# Substitutions in an antibody Fv directed at ferredoxin

The target is ferredoxin: MSVKLQPNMMQNAYDIKICEDYWAYDNESYYIAHVETVCEKYKISPQLLFETIGECFAYLDDVRCEYCGYVCPLQIPADIPYMRSKDSWCCEVCEHAVWREHNHR

The starting Fv, with its heavy chain (HC) and light chain (LC) each numbered sequentially: VH: QVQLVQSGAEVKKPGASVKVSCKASGYDITERRINWMRQAPGQGLEWMGWISAKKGEEKYADKFQGRVTFTLDTSISTAYMELSRLRSDDTAVYYCARSFFGDYGFDYWGQGTLVTVSS VL: DVVMTQSPLSLPVTLGQPASISCRSSQSLLEHPPRKDLHWYLQKPGQSPQLLINKVSKRASGVPDRFSGSGSGTDFTLKISRVEAEDVGVYYCMQDLYSPYTFGQGTKLEIK

Here is the predicted structure of the unmutated complex.
């Protein structure tokens, strides 16, 4: 249902709030406008915004790798409806292993 | 060995309905979506939609919404596509196909079912 | 609807020579690593389609390494390094990012 955030242990409460507001994007408005709104609220550049959110691991725990159970990592908010629309997901590590066995080489 | 085997060719009159079966073997049919495509003679491929046992959902391309119904009978590992109010331009080979992991393309296809609609 | 445009539509090739097929989408398909919703199929004469490449560049089971896929955004390419007689048929690209899923028009590969 909601995005899960695991901040870097060195991130402070201010940085965590920035991450929360970034990931609260509803995917119905313009993404660029959302980024600008967050940057204005916290008086930070887009570069600092993306550095800050890059230290915070965002994921879905209701979408799991079919083979190993790993949570589904997210890179942008639009990944949320994309990944939830799928019947299954396979992380890159397991996909590589499955592909090799399927090809017998 | 994964295999999808479809029912035989059909000849129908305009206004009738057709129901094509797709029997899966070599895997549990509930594990992957079943997609339906058609190919008019000498033409390319057209996606009609999918059915998902996992999510209990169906998706229909807007063009077919209201005329096509997908169903599953998991007890006999068989998917069905029913197309109603047939027209001559529904003449095509109809295919079922299984979605690959992550719903990235279709890894196994049925052999196709020719449906001919003529007066 | 996303329109997939293939080029060329007819591709006569001499045995042993390379071949290249282009597929262009009317909207961007490859925006981030997890979004590789572009696939290639071969329909040999009298057969149903078979998956050649999924996720832009991943060869399906049993597909020889002379087939390769590449591309990003709106421009995608299927290459055959050395065409063999068994490669004859119609090649289709397909996108499954946006509903409805759409195929290119097909490229008919023939041996000269």
């Amino acid at each position: 249902m909601s995005v899960k955030l695991q901040p870097n242990m060195m991130q402070n409460a201010y940085d965590i709030k920035i991450c929360e507001d970034y990931w609260a994007y509803d995917n119905e408005s313009y993404y660029i406008a959302h980024v600008e709104t967050v940057c204005e609220k916290y008086k930070i550049s887009p570069q600092l915004l993306f550095e800050t959110i890059g230290e915070c691991f965002a994921y879905l725990d209701d979408v799991r790798c079919e083979y190993c159970g790993y949570v589904c990592p997210l890179q942008i908010p639009a990944d949320i409806p994309y990944m939830r629309s799928k019947d299954s997901w396979c992380c890159e590590v397991c996909e590589h292993a499955v592909w090799r066995e399927h090809n017998h080489r | 060995q994964v295999q999808l085997v479809q029912s035989g060719a059909e000849v129908k009159k305009p206004g009738a309905s057709v129901k094509v079966s797709c029997k899966a073997s070599g895997y549990d049919i509930t594990e992957r979506r079943i997609n339906w495509m058609r190919q008019a003679p000498g033409q390319g491929l057209e996606w009609m939609g999918w059915i998902s046992a996992k999510k209990g959902e169906e998706k229909y391309a807007d063009k077919f919404q209201g005329r096509v119904t997908f169903t599953l009978d998991t007890s006999i590992s068989t998917a069905y596509m029913e197309l109603s109010r047939l027209r001559s331009d529904d003449t095509a080979v109809y295919y079922c196909a299984r979605s690959f992991f992550g719903d990235y393309g279709f890894d196994y296809w049925g052999q196709g079912t020719l449906v001919t609609v003529s007066s | 609807d996303v329109v997939m445009t293939q080029s060329p539509l007819s591709l006569p090739v001499t045995l042993g020579q390379p071949a290249s097929i282009s597929c262009r989408s009317s909207q961007s398909l490859l925006e981030h690593p997890p979004r590789k919703d572009l696939h290639w199929y071969l329909q040999k004469p009298g057969q149903s389609p078979q998956l050649l490449i999924n996720k832009v560049s991943k060869r399906a089971s049993g597909v020889p390494d002379r087939f390769s896929g590449s591309g990003s955004g709106t421009d995608f390419t299927l290459k055959i390094s050395r065409v063999e007689a068994e490669d004859v048929g119609v090649y289709y690209c397909m996108q499954d990012l946006y509903s409805p899923y759409t195929f290119g028009q097909g490229t008919k590969l023939e041996i000269k």

All structures and binding effects described here are predicted by computation, and none has been measured.

Candidate 1. HC R32K/LC P33R is expected to enhance affinity over the starting design. In CDR-H1, the lysine forms a salt bridge with target E66, which the arginine only grazed. In CDR-L1, proline merely rested against target Q75, whereas arginine hydrogen-bonds to it, packs against I76 and pairs with D79. The new charge pairs plausibly outweigh the contacts lost by HC K54 and LC H32. This variant becomes the incumbent, the design on which further substitutions are made.

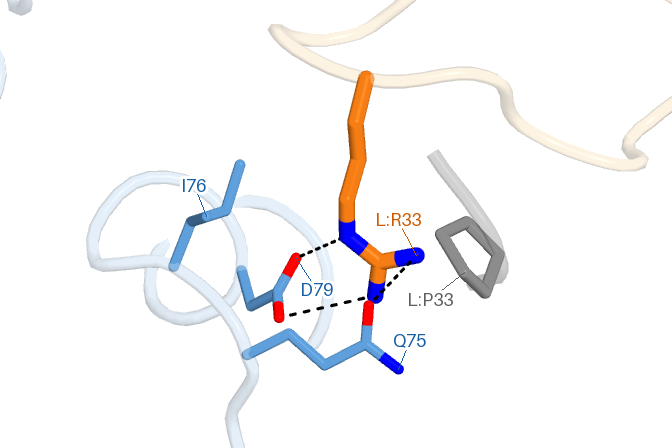
LC P33R near target Q75, I76 and D79, with the old binder overlaid on the new pose (old side chain gray, new orange, target blue). Each close-up shows one of several predicted models, with close polar atoms joined by dashes; some don't hold up in repeat predictions, and the text doesn't count them.

Candidate 2. HC K32G/LC N54T is predicted to be strongly deleterious. No reliable binding mode emerges. Glycine cannot keep the salt bridge to target E66, and framework residue LC N54 had no stable target contact, so the lost lysine is the likelier cause.

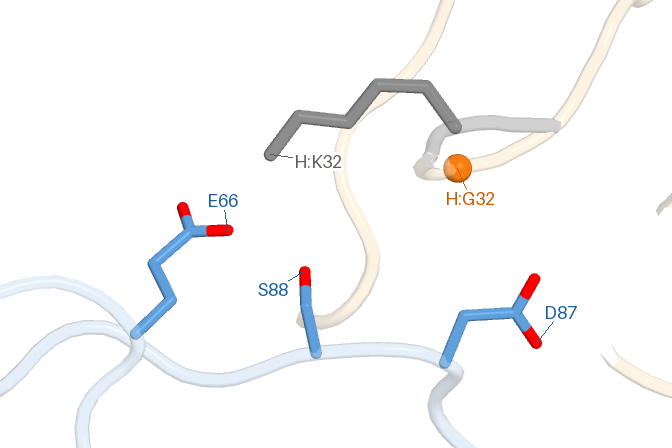
HC K32G overlaid on the incumbent's pose, near target E66, D87 and S88.

Candidate 3. HC S52I is heavily disfavored by the calculation. Isoleucine cannot make the hydrogen bond that this CDR-H2 serine offers target D87, and its branched, nonpolar shape may fit poorly there. With no dependable model of the complex, the cause remains uncertain.

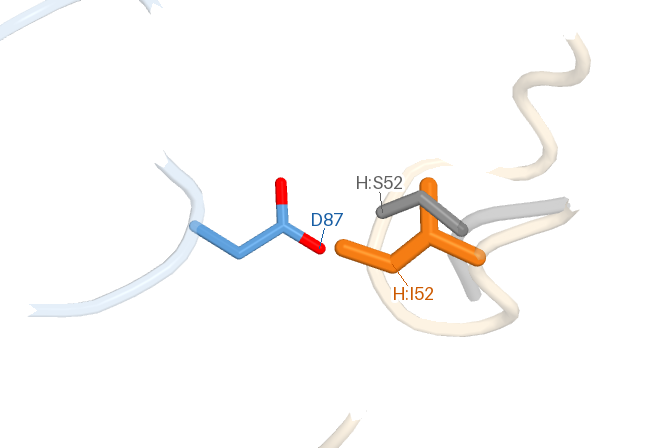
HC S52I overlaid on the incumbent's pose, beside target D87.

Candidate 4. HC S52H/LC R33S is expected to reduce affinity sharply. The pair removes both the serine that bonds to target D87 and the arginine that spans Q75, I76 and D79. The Fv cannot be placed with confidence, and either substitution could be responsible.

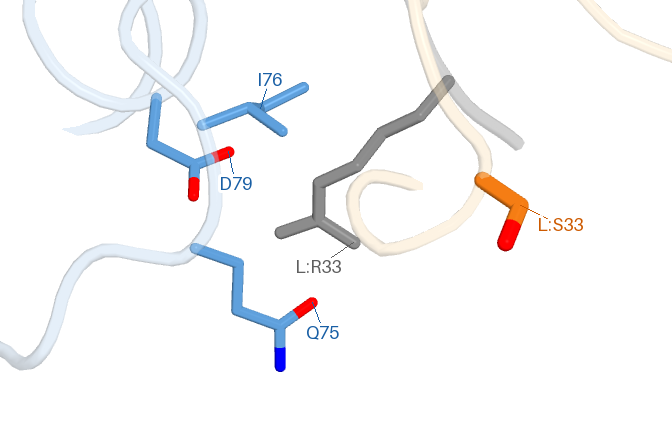
LC R33S with target Q75, I76 and D79.

Candidate 5. The calculation disfavors HC F100H/LC R35A. In CDR-H3, histidine gives up the phenylalanine's packing against target W99. In CDR-L1, alanine has neither the charge to pair with target D79 nor the reach to cover Y82. Both losses may contribute, despite some new light-chain contacts elsewhere.

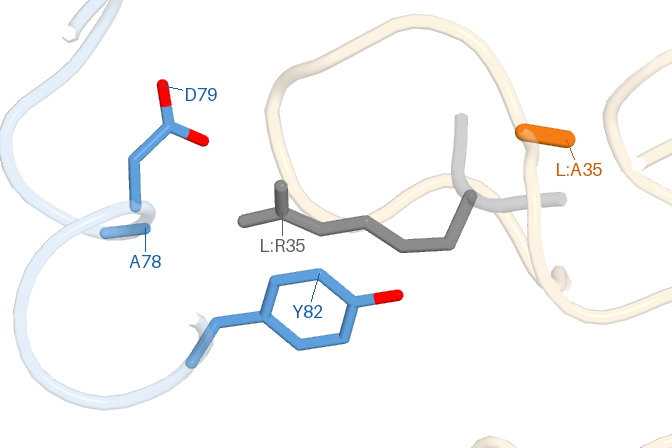
LC R35A with target A78, D79 and Y82.

Candidate 6. LC H32Y/L97V is predicted to be deleterious. Tyrosine lies against target A78 as histidine did, but the shorter valine in CDR-L3 loses hold of target Y82. LC R33 also drops its hydrogen bond to target Q75, so the pair appears to give up contacts without compensation.

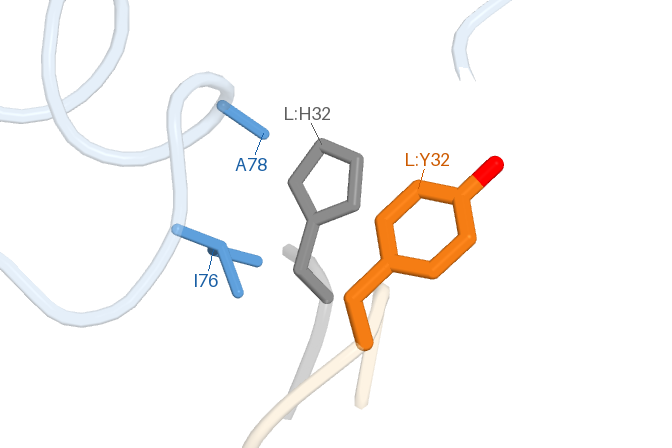
LC H32Y near target I76 and A78, with the old binder overlaid on the new pose.

Candidate 7. HC K32R/F106L is predicted to be neutral, and the incumbent stays. Arginine keeps the salt bridge to target E66, while neither residue at HC 106 engages the target steadily. Either positive side chain seems to serve at HC 32, which suggests that candidate 1 owes more to its light-chain substitution.

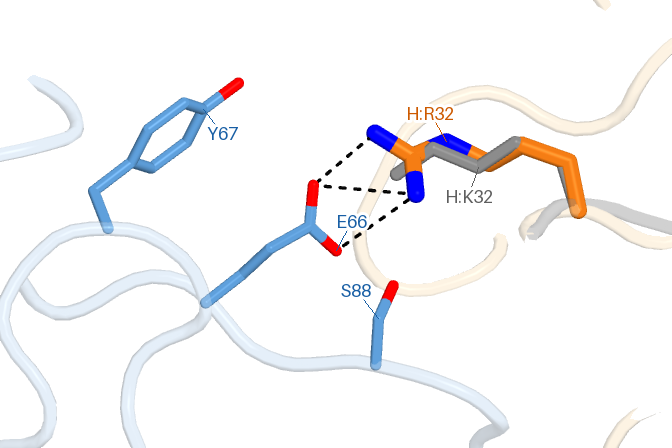
HC K32R with target E66, Y67 and S88.

Candidate 8. LC H32F/R33P is expected to reduce affinity. Phenylalanine touches target I76, where histidine touched A78. Proline still packs against target Q75 and I76 but supplies neither the hydrogen bond to Q75 nor the salt bridge to D79. Packing alone seems a poor replacement for these polar contacts.

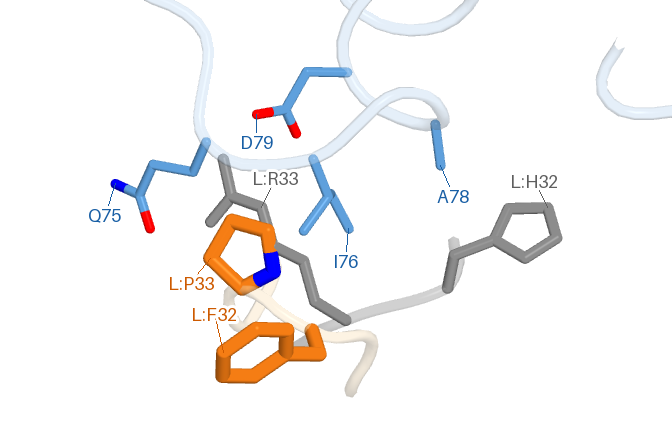
LC H32F/R33P with target Q75, I76, A78 and D79.

Candidate 9. HC G102Q/Y104V is disfavored by the calculation. Glutamine reaches target W89 and C90 but loses the glycine's backbone hydrogen bond to S88. Valine lacks the hydroxyl that bonded to target Y82 and only brushes K86. The salt bridge from HC K32 to target E66 also disappears, and together these losses probably outweigh the gains.

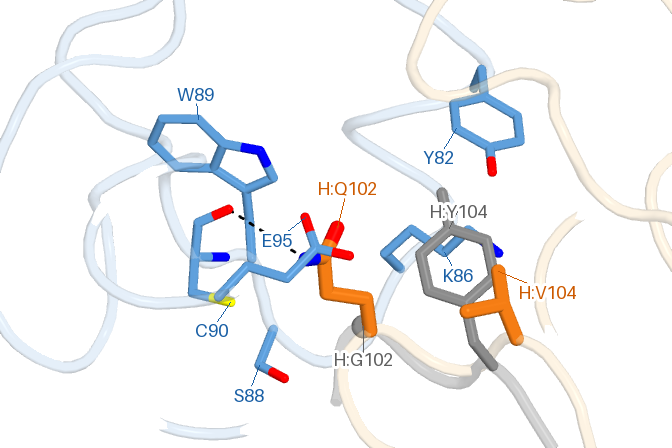
HC G102Q/Y104V with target Y82, K86, S88, W89 and C90.

Candidate 10. HC D107Y is predicted to be beneficial. This CDR-H3 aspartate had no stable contact, whereas tyrosine packs against target W99 and hydrogen-bonds to H102. A ring with a polar tip plausibly suits these two aromatic neighbors. Other contacts adjust, including a new hydrogen bond from HC K32 to target S88. The substitution joins the incumbent.

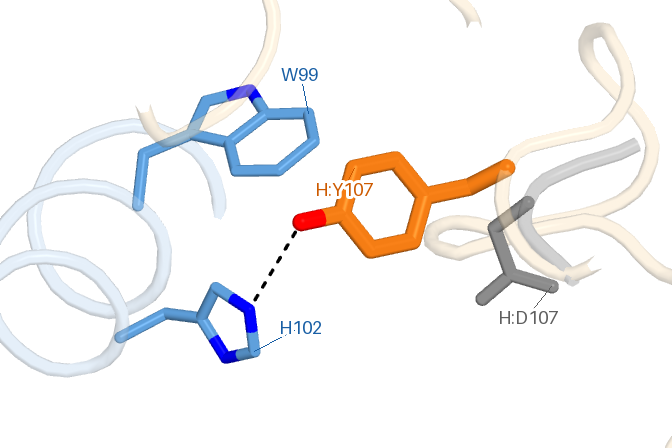
HC D107Y with target W99 and H102.

Candidate 11. HC K32N is expected to reduce affinity greatly. No reliable complex is obtained. The lysine paired with target E66 and hydrogen-bonded to S88, and asparagine is both shorter and uncharged. Taken with the glycine and arginine variants, this single substitution points to a need for a long, positive side chain.

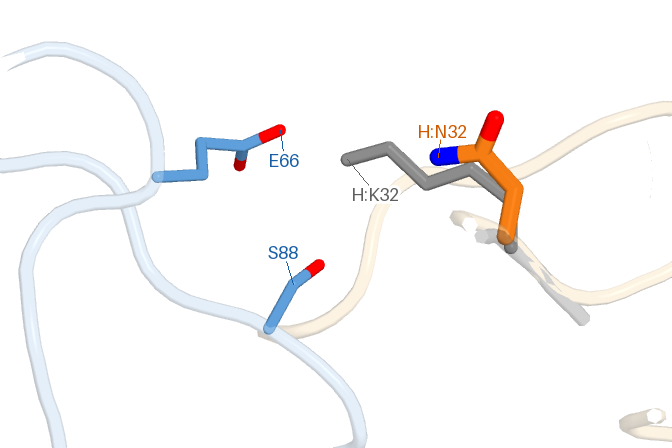
HC K32N overlaid on the incumbent's pose, near target E66 and S88.

Candidate 12. The calculation strongly disfavors HC R33H. Histidine still touches target D87 but loses the arginine's salt bridge to it and the hydrogen bond to the S85 backbone. Contacts from other loops to target Y82, A78 and Q75 also lapse, suggesting that this CDR-H1 arginine helps seat the wider interface.

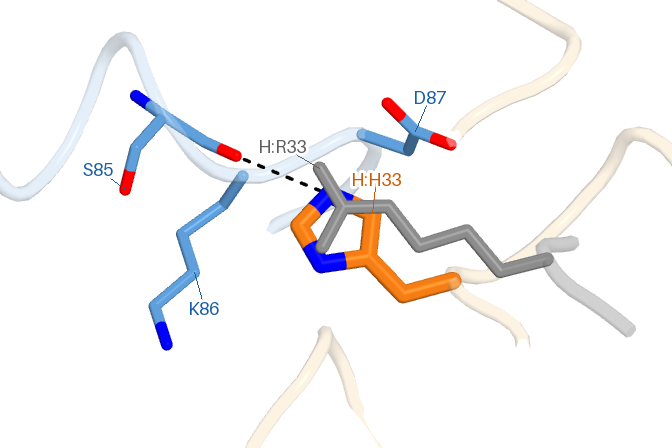
HC R33H with target S85, K86 and D87.

Candidate 13. HC Y108T/LC R35Y is predicted to be deleterious. Threonine forfeits only a glancing contact with target H102. The new LC tyrosine keeps the packing against target Y82 and hydrogen-bonds to A78 and D79, but cannot form the salt bridge with D79. The missing charge is a plausible cause, though it is not tested alone.

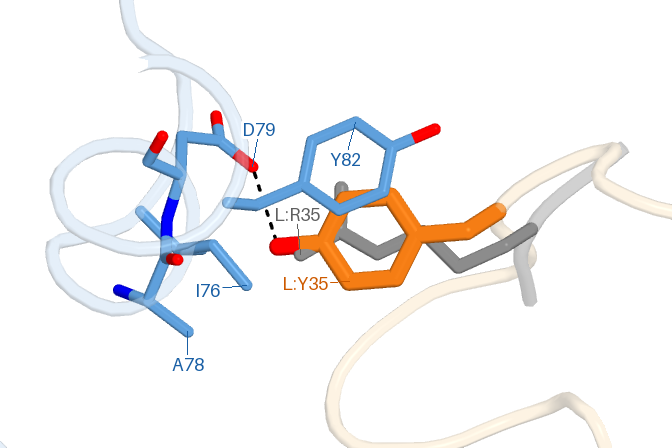
LC R35Y with target I76, A78, D79 and Y82.

Candidate 14. HC S52Y/F100V is favored by the calculation. Tyrosine packs against target D87 in place of the serine's hydrogen bond. Valine keeps target W99 and exchanges V98 and H102 for H104, which HC Y107 and Y108 now also touch. HC R33 trades its salt bridge and packing with target D87 for a backbone hydrogen bond. The packing around target H104 may explain the gain, but the contacts do not show why tyrosine is accommodated at HC 52 when isoleucine was not. Both substitutions enter the incumbent.

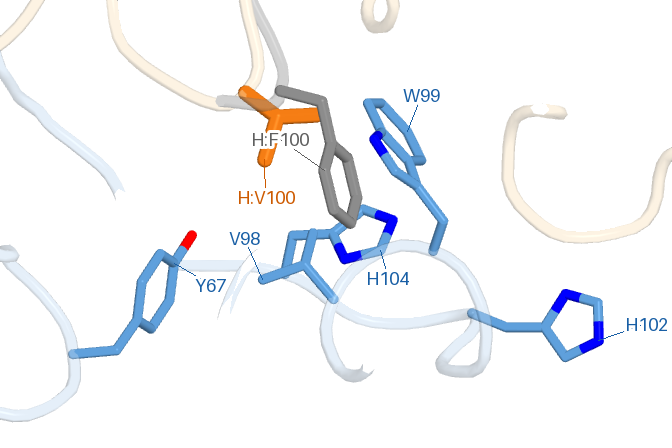
HC F100V with target V98, W99, H102 and H104.

Candidate 15. For HC D103R, a large reduction in affinity is expected. The aspartate sat near the like-charged target D87, yet bonded to its backbone and packed against K86. Arginine bonds to target S85 instead and brings positive charge close to K86. That repulsion, with lost packing at target H104, may account for the result.

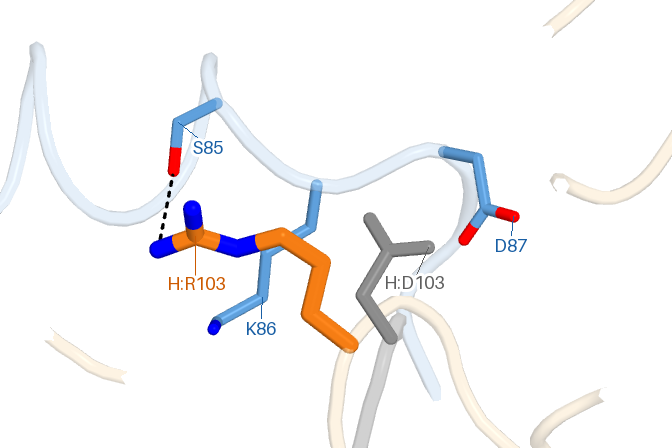
HC D103R with target S85, K86 and D87.

Candidate 16. LC K55M/A60W is predicted to be severely deleterious. In CDR-L2, methionine removes the charge that paired with target E95, and tryptophan may crowd W99 where alanine fitted. No trustworthy pose is available to distinguish these possibilities.

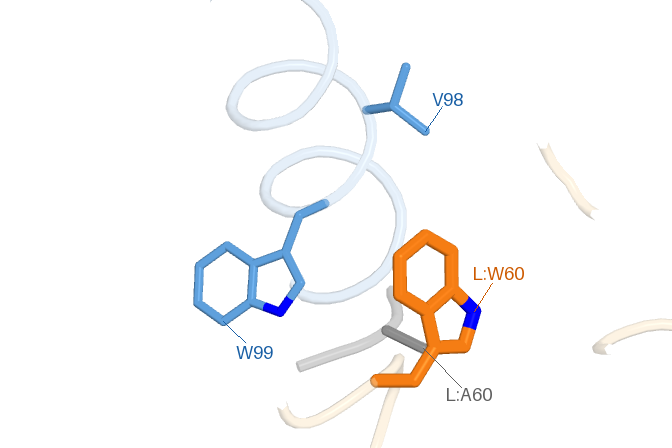
LC A60W with target V98 and W99.

The best design overall is candidate 14, which carries HC R32K/S52Y/F100V/D107Y and LC P33R and is predicted to bind far better than the start.

Its sequence is: VH: QVQLVQSGAEVKKPGASVKVSCKASGYDITEKRINWMRQAPGQGLEWMGWIYAKKGEEKYADKFQGRVTFTLDTSISTAYMELSRLRSDDTAVYYCARSVFGDYGFYYWGQGTLVTVSS VL: DVVMTQSPLSLPVTLGQPASISCRSSQSLLEHRPRKDLHWYLQKPGQSPQLLINKVSKRASGVPDRFSGSGSGTDFTLKISRVEAEDVGVYYCMQDLYSPYTFGQGTKLEIK

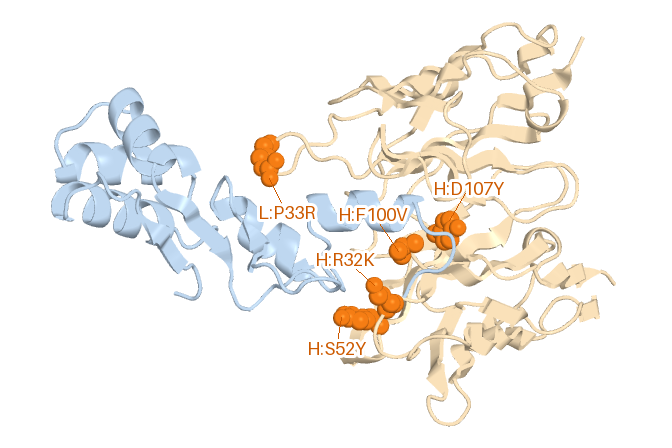
The final complex, with ferredoxin pale blue, the Fv pale orange and side chains that differ from the start as orange spheres.

Against this target, the predictions favor long, positive side chains facing the acidic residues: lysine or arginine at HC 32 for E66, arginines at LC 33 and 35 for D79, and probably lysine at LC 55 for E95. Along the target loop, they prefer arginine to histidine at HC 33, near S85 and D87, and aspartate to arginine at HC 103, beside K86.

They also favor packing around the target's aromatic residues. HC Y107 covers target W99 and H104, as does HC V100, which is favored jointly with HC Y52. HC Y104 and LC L97 meet target Y82, although the evidence for each comes from paired substitutions. The calculations argue against shortening or neutralizing the basic side chains, trimming the contacts with target Y82, or placing isoleucine at HC 52. They also caution against reversing a charge to suit one target residue when its neighbor carries the opposite sign.